# Editing a minibinder against the AbiEi antitoxin

The target was the AbiEi antitoxin, a transcriptional regulator of a type IV toxin–antitoxin system from Bacillota.

Target sequence: MLKTTGMILEELHQYASPADKLSRLVKQGKYIPIVKGLYETNHTVPGYLLAGSIYGPSYLSFEFALAYYGLIPEAVYTFTSATLKKKKKKIFKTAFGVFTYRDIPAPAYSYGVNIRVEGAYSYIIASPEKALCDQLYKVEGIKNYQELGHLLLDDLRIDEQELQKLNVDDVSVLAQKYGSTNVRKLSRWLEKRVT

Starting minibinder: NIEEKMKKAVELFVKGGFIQHADYLIREIAKEAGYKKAKEFLKEEYKKVPKKKFSEDKKIYIALFLRLSYQLLKKEAQ

The two are predicted to dock like this:
Amino acid sequence: MLKTTGMILEELHQYASPADKLSRLVKQGKYIPIVKGLYETNHTVPGYLLAGSIYGPSYLSFEFALAYYGLIPEAVYTFTSATLKKKKKKIFKTAFGVFTYRDIPAPAYSYGVNIRVEGAYSYIIASPEKALCDQLYKVEGIKNYQELGHLLLDDLRIDEQELQKLNVDDVSVLAQKYGSTNVRKLSRWLEKRVT
Amino acid sequence: NIEEKMKKAVELFVKGGFIQHADYLIREIAKEAGYKKAKEFLKEEYKKVPKKKFSEDKKIYIALFLRLSYQLLKKEAQ
């Protein structure tokens, strides 16, 4: 269970010193510190369930989301998230893994994200289409379609079956929102390849 | 008690604070009251929020959080 300091101290209000009790419970491993003011009671919770509470508002995207959907073959152990216009990249090294946060332009931010539930946890994650657009937005300028194809198929090794499942119209709408030639090239590339 | 839970949930997502706790409260309300009543409670509590001072970025976050809250209510009611 994910809890703030304020929530914990309220739960401990019956103790003479709730803060001292919390300190003892942390030493006992009952509360695991994540970042300042945030704790988890379950040692084995997957880190992606925590990302939106560590730094936000945010949603899971980029490499983590691509791996989550099986679009790329690698296991991704960094929990990668997108933020709204927060320019500075953020990195948090925690007991539950490494969390990174990179910004996305305002017109694109809210499109193509959904909420999911796992037990007592909820998390916000980009769709496969959105995660791919977010990824290409952050890549250095791609010069042509041959270079794009190399990035997608040889470097990222995008799975062909998952590629065929992408909604090309969704990518086309997204391409209008980033102000990025990379994302527009992606849209055109997919139109010719997804049948 | 349901009204107090929804008031707290709306306060959390309007402030952009601990969103997972707002989501948790919305899910508990959906379990207790069902989708239709929970949606009505959400609408009524959000009506009380002063909106004229929202920045453009805040408007984007709030619109998204409301949409996701409705998704969450539907999932919990199924």

All structures and binding outcomes here were computed from models of the complex, not measured.

## 1. Positions 1, 39 and 46

The first design changed the binder's N to M at position 1, K to L at 39 and Y to R at 46, and scored about level with the start, which remained the template. None of these positions held a steady target contact before or after.

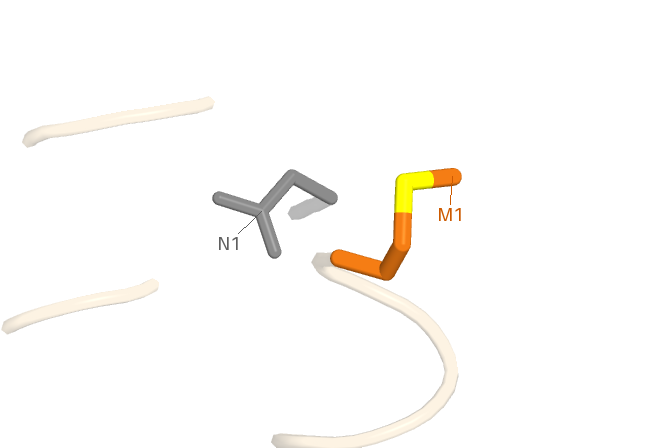
N to M at position 1, with the old side chain gray and the new one orange; target residues, otherwise blue, are too distant to appear. In every panel, a dashed line is a polar contact in that particular model; some don't hold up in repeat predictions, and the text doesn't count them.

## 2. Positions 18, 21 and 39

F to E at position 18, H to F at 21 and K to L at 39 left the prediction essentially unchanged. The binder's F18 had rested against target L2, T4, M7 and S53, whereas E18 only grazed S53. The new F21 reached target L2, T4 and M7, so one ring may have stood in for the other.

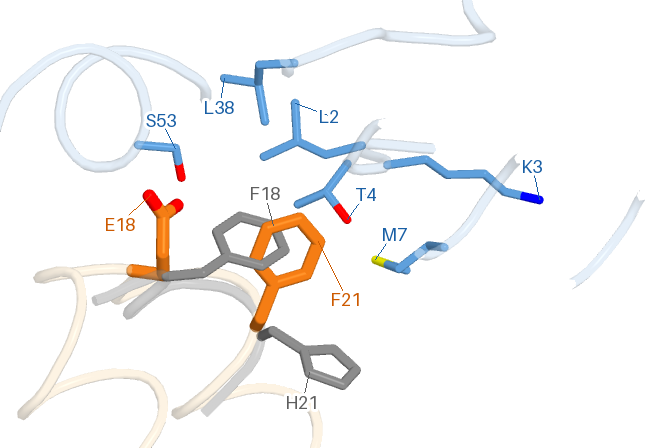
F to E at position 18 and H to F at 21, beside target L2, T4, M7 and S53.

## 3. Positions 65, 68 and 71

With F to L at position 65, L to F at 68 and Q to R at 71, the design came out far behind in the prediction. In the template these fourth-helix residues had covered target P57, N114, I115 and I124. Larger side chains at 68 and 71 may have crowded that surface, but the binder could not be placed reliably enough to tell.

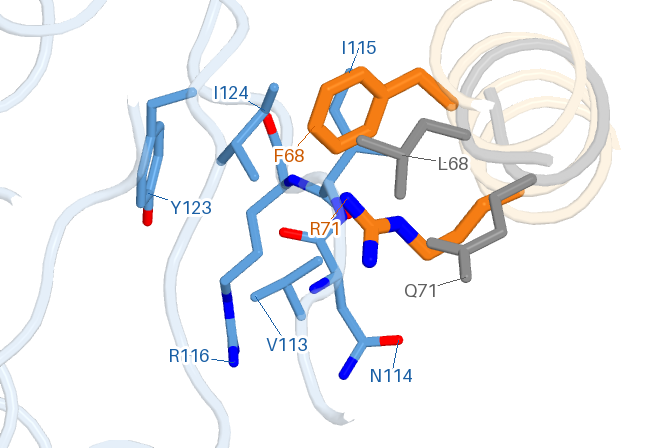
L to F at position 68 and Q to R at 71, overlaid on the template's pose near target V113, N114, I115 and I124.

## 4. Positions 20, 57 and 71

Q to N at position 20, D to W at 57 and Q to N at 71 were far inferior by the score. The edits removed the charge that had paired with target K85 and shortened two glutamines, one against target L2 and Y121, the other hydrogen-bonded to N114 and I115. The modelled placement was too uncertain to say which mattered.

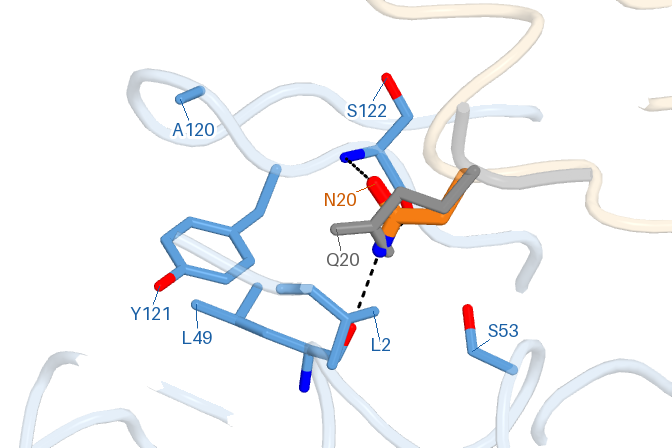
Q to N at position 20, with target L2, Y121 and S122.

## 5. Positions 20, 27 and 72

Combining Q to N at position 20 with R to T at 27 and L to F at 72 also put the design far behind. The binder's R27 had hydrogen-bonded to the target backbone at G119 and A120, probably beyond a threonine's reach, and L72 had leaned on target I115. No dependable arrangement emerged to show the new contacts.

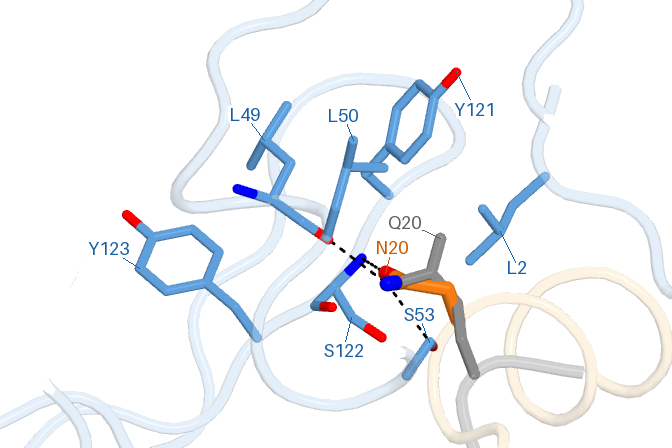
Q to N at position 20, among target L2, L49, S53 and Y121.

## 6. Positions 57 and 71

D to F at position 57 and Q to M at 71 fell far behind the template. Neither hydrophobic replacement could reproduce the old polar links, a salt bridge to target K85 and hydrogen bonds to target N114 and I115. Without a trustworthy model of the complex, however, the cause stayed open.

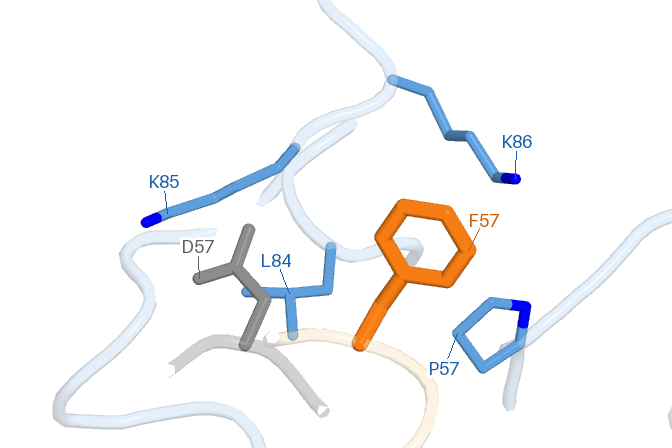
D to F at position 57, near target P57, L84, K85 and K86.

## 7. Positions 23 and 36

D to F at position 23 and K to E at 36 came out ahead in the prediction, and this design became the template. The binder's D23 had hydrogen-bonded to target S122; F23 instead lay against target I115 and I124. Binder K75 also gained a hydrogen bond to the I115 backbone. Position 36 made no steady contact, so covering the two isoleucines seemed the likelier explanation, although neither edit was tested alone.

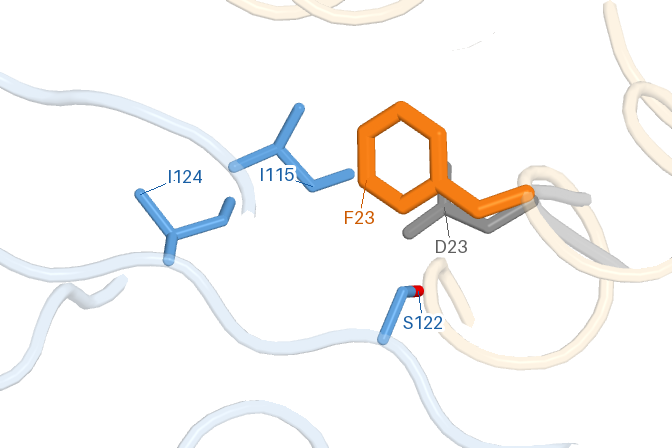
D to F at position 23, with target I115, S122 and I124.

## 8. Positions 75 and 76

K to R at position 75 and E to Q at 76 made little difference to the score and were not kept. R75 preserved the hydrogen bond to the target's I115 backbone but sat near the like charge of target R116. Q76 gave up only a glancing contact with target V117.

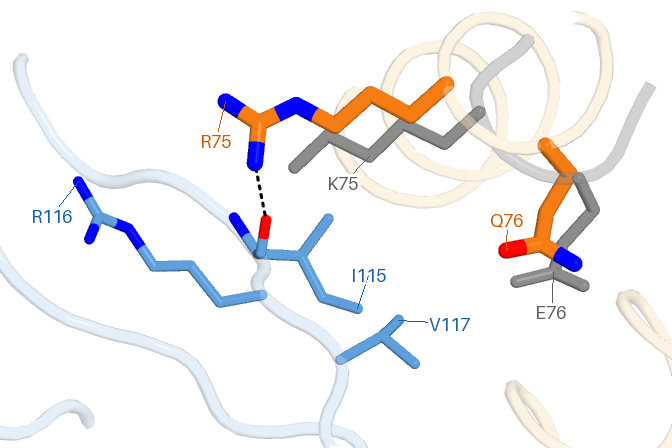
K to R at position 75 and E to Q at 76, beside target I115, R116 and V117.

## 9. Positions 24, 64 and 68

The design carrying Y to L at position 24, L to R at 64 and L to F at 68 was far inferior by the score. Position 24 lost target M1, and position 64 lost target V113, which F68 picked up. Binder F23 also came off target I124. Added charge and bulk may have disturbed the fit along this largely hydrophobic strand surface.

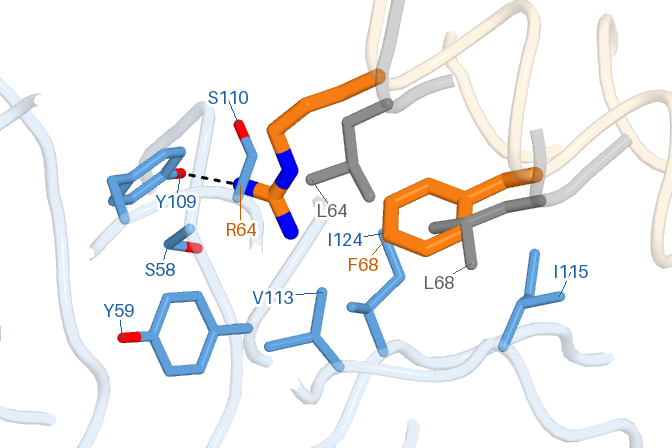
L to R at position 64 and L to F at 68, with target Y109, S110, V113, I115 and I124.

## 10. Positions 23, 57 and 72

F to M at position 23, D to E at 57 and L to N at 72 came out far behind. M23 touched target I115 and S122 but not I124, E57 stayed against target L84 and K85 without the salt bridge, and N72 set a polar amide on target I115. Any of these could have contributed.

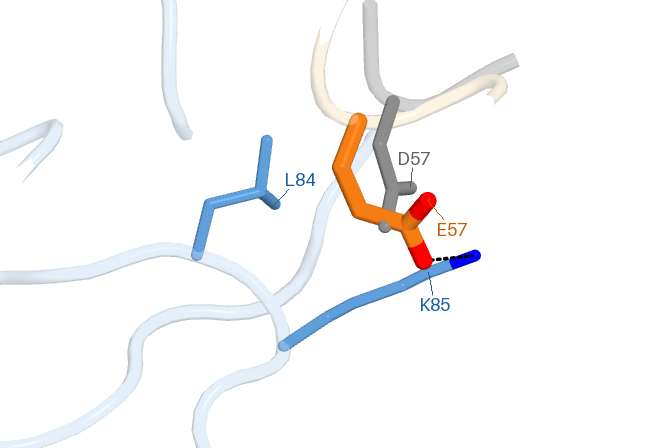
D to E at position 57, beside target L84 and K85.

## 11. Positions 20 and 67

Q to V at position 20 and R to N at 67 proved inferior by the score. V20 kept target L2 but lost Y121 and the hydrogen bonds to S122, while N67 no longer reached the target backbone at S110 and V113. Binder Q71 lost its hydrogen bonds too, and the combined loss of polar contacts plausibly explained the decline.

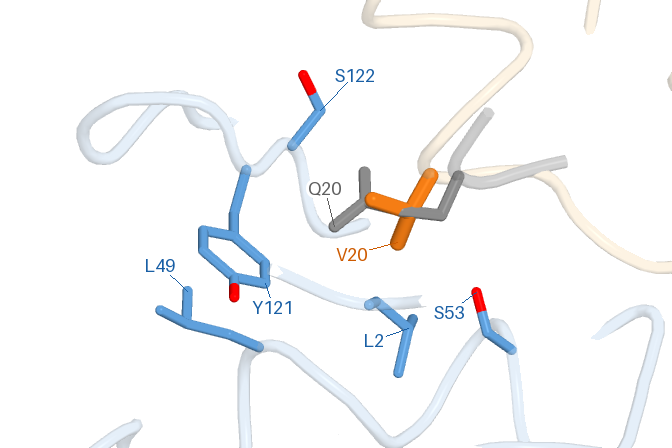
Q to V at position 20, with target L2, Y121 and S122.

## 12. Positions 13, 14 and 57

F to Y at position 13, V to A at 14 and D to E at 57 were superior by the score, and all three entered the template. Y13 newly settled against target P57, which A14 just brushed. Binder I19 gained target G52 and I124, and binder Y61 hydrogen-bonded to the target's L84 backbone. These additions may together have carried the gain. E57 again lacked the salt bridge to target K85, suggesting that it was dispensable and that design 10 had suffered more from its other edits.

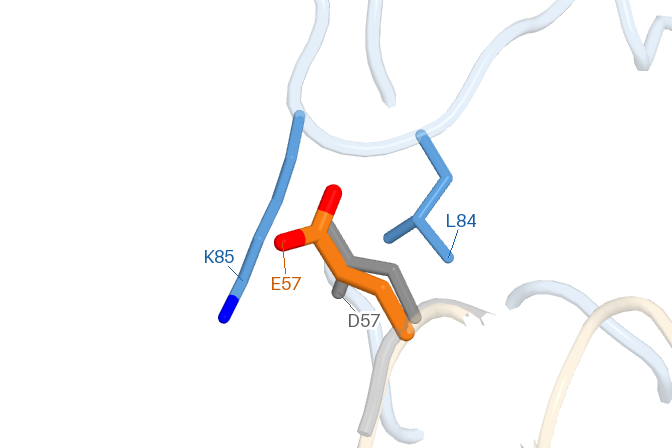
D to E at position 57, with target L84 and K85.

## 13. Positions 19, 67 and 71

I to T at position 19, R to L at 67 and Q to S at 71 roughly tied with the template, which stayed. The hydrogen bonds from 67 and 71 disappeared, while T19 added one to the target's G52 backbone. Either that gain helped compensate, or those fourth-helix bonds mattered less than they appeared to.

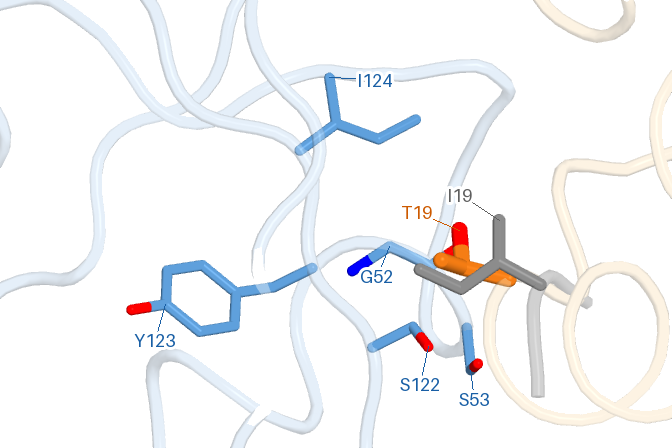
I to T at position 19, near target G52, S53, S122 and I124.

## 14. Positions 18, 23 and 68

After F to L at position 18, F to L at 23 and L to V at 68, the prediction hardly moved, and the template was retained. L18 kept only target T4, V68 kept only target I115, and L23 skimmed I115 and S122. New contacts, including binder Y13 against target I124, may have offset the thinner packing.

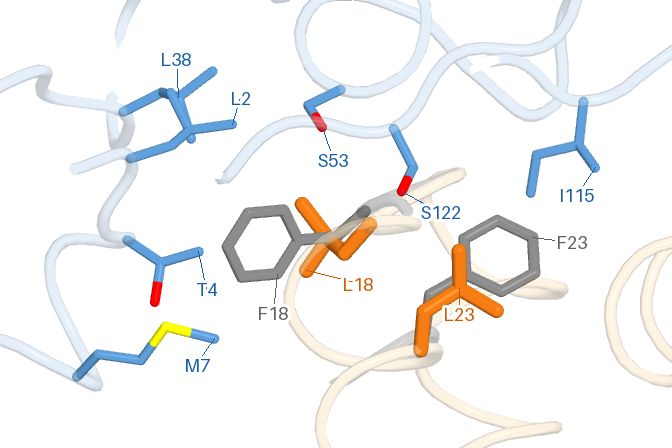
F to L at positions 18 and 23, with target L2, T4, M7, I115 and S122.

## 15. Positions 23, 64 and 75

F to L at position 23, L to I at 64 and K to R at 75 scored on a par with the template and were not adopted. L23 again made only light contact, I64 held target Y109 and S110 but lost V113, and R75 kept the bond to the target's I115 backbone. Preserving each position's chemical character apparently sufficed.

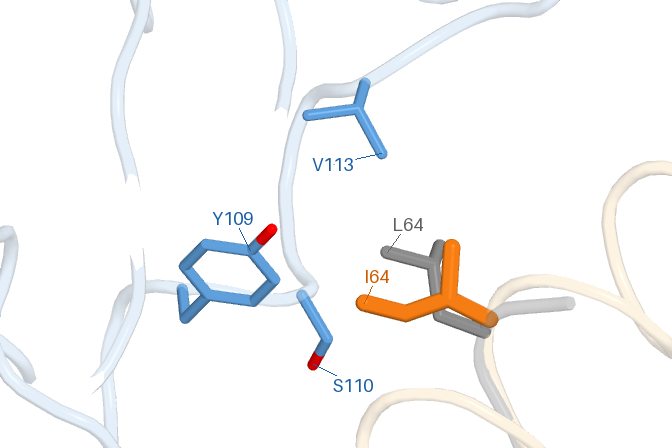
L to I at position 64, beside target Y109, S110 and V113.

## What the predictions favored

Design 12 was the best overall. It carried F to Y at position 13, V to A at 14, D to F at 23, K to E at 36 and D to E at 57.

Final sequence: NIEEKMKKAVELYAKGGFIQHAFYLIREIAKEAGYEKAKEFLKEEYKKVPKKKFSEEKKIYIALFLRLSYQLLKKEAQ

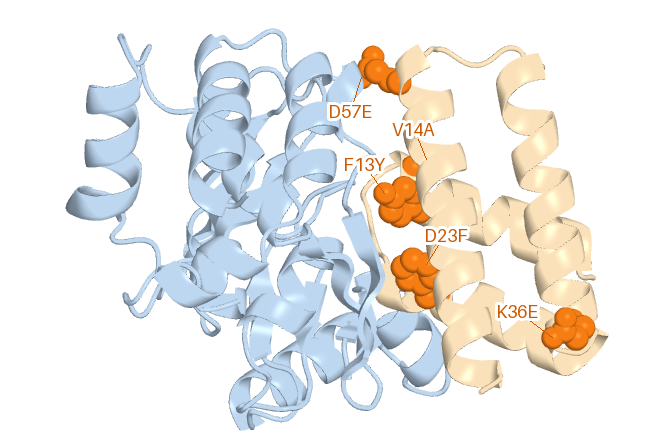
The final complex, with the target pale blue, the binder pale orange and side chains that differ from the start as orange spheres.

The predictions favored hydrophobic cover over target Y109, V113, I115 and I124, supplied by binder F23, L64, L68 and L72. Leucine at 23, isoleucine at 64 and valine at 68 were tolerated. Around this core, binder Y13 and Y61 lay on target P57, I60 on target L84, and the replaceable F18 on the target's N-terminal patch.

Among polar residues, binder Q20 looked most worth keeping: it hydrogen-bonded to the target backbone at L49 and S122, and every design that replaced it fell behind. Position 57 accepted either acidic residue, while R67 and Q71 could be given up in one combination.

The predictions argued against aromatics at binder position 57, arginine at 64, phenylalanine at 68, and phenylalanine or asparagine at 72. Each was tried only alongside other edits, so these cautions remained inferences.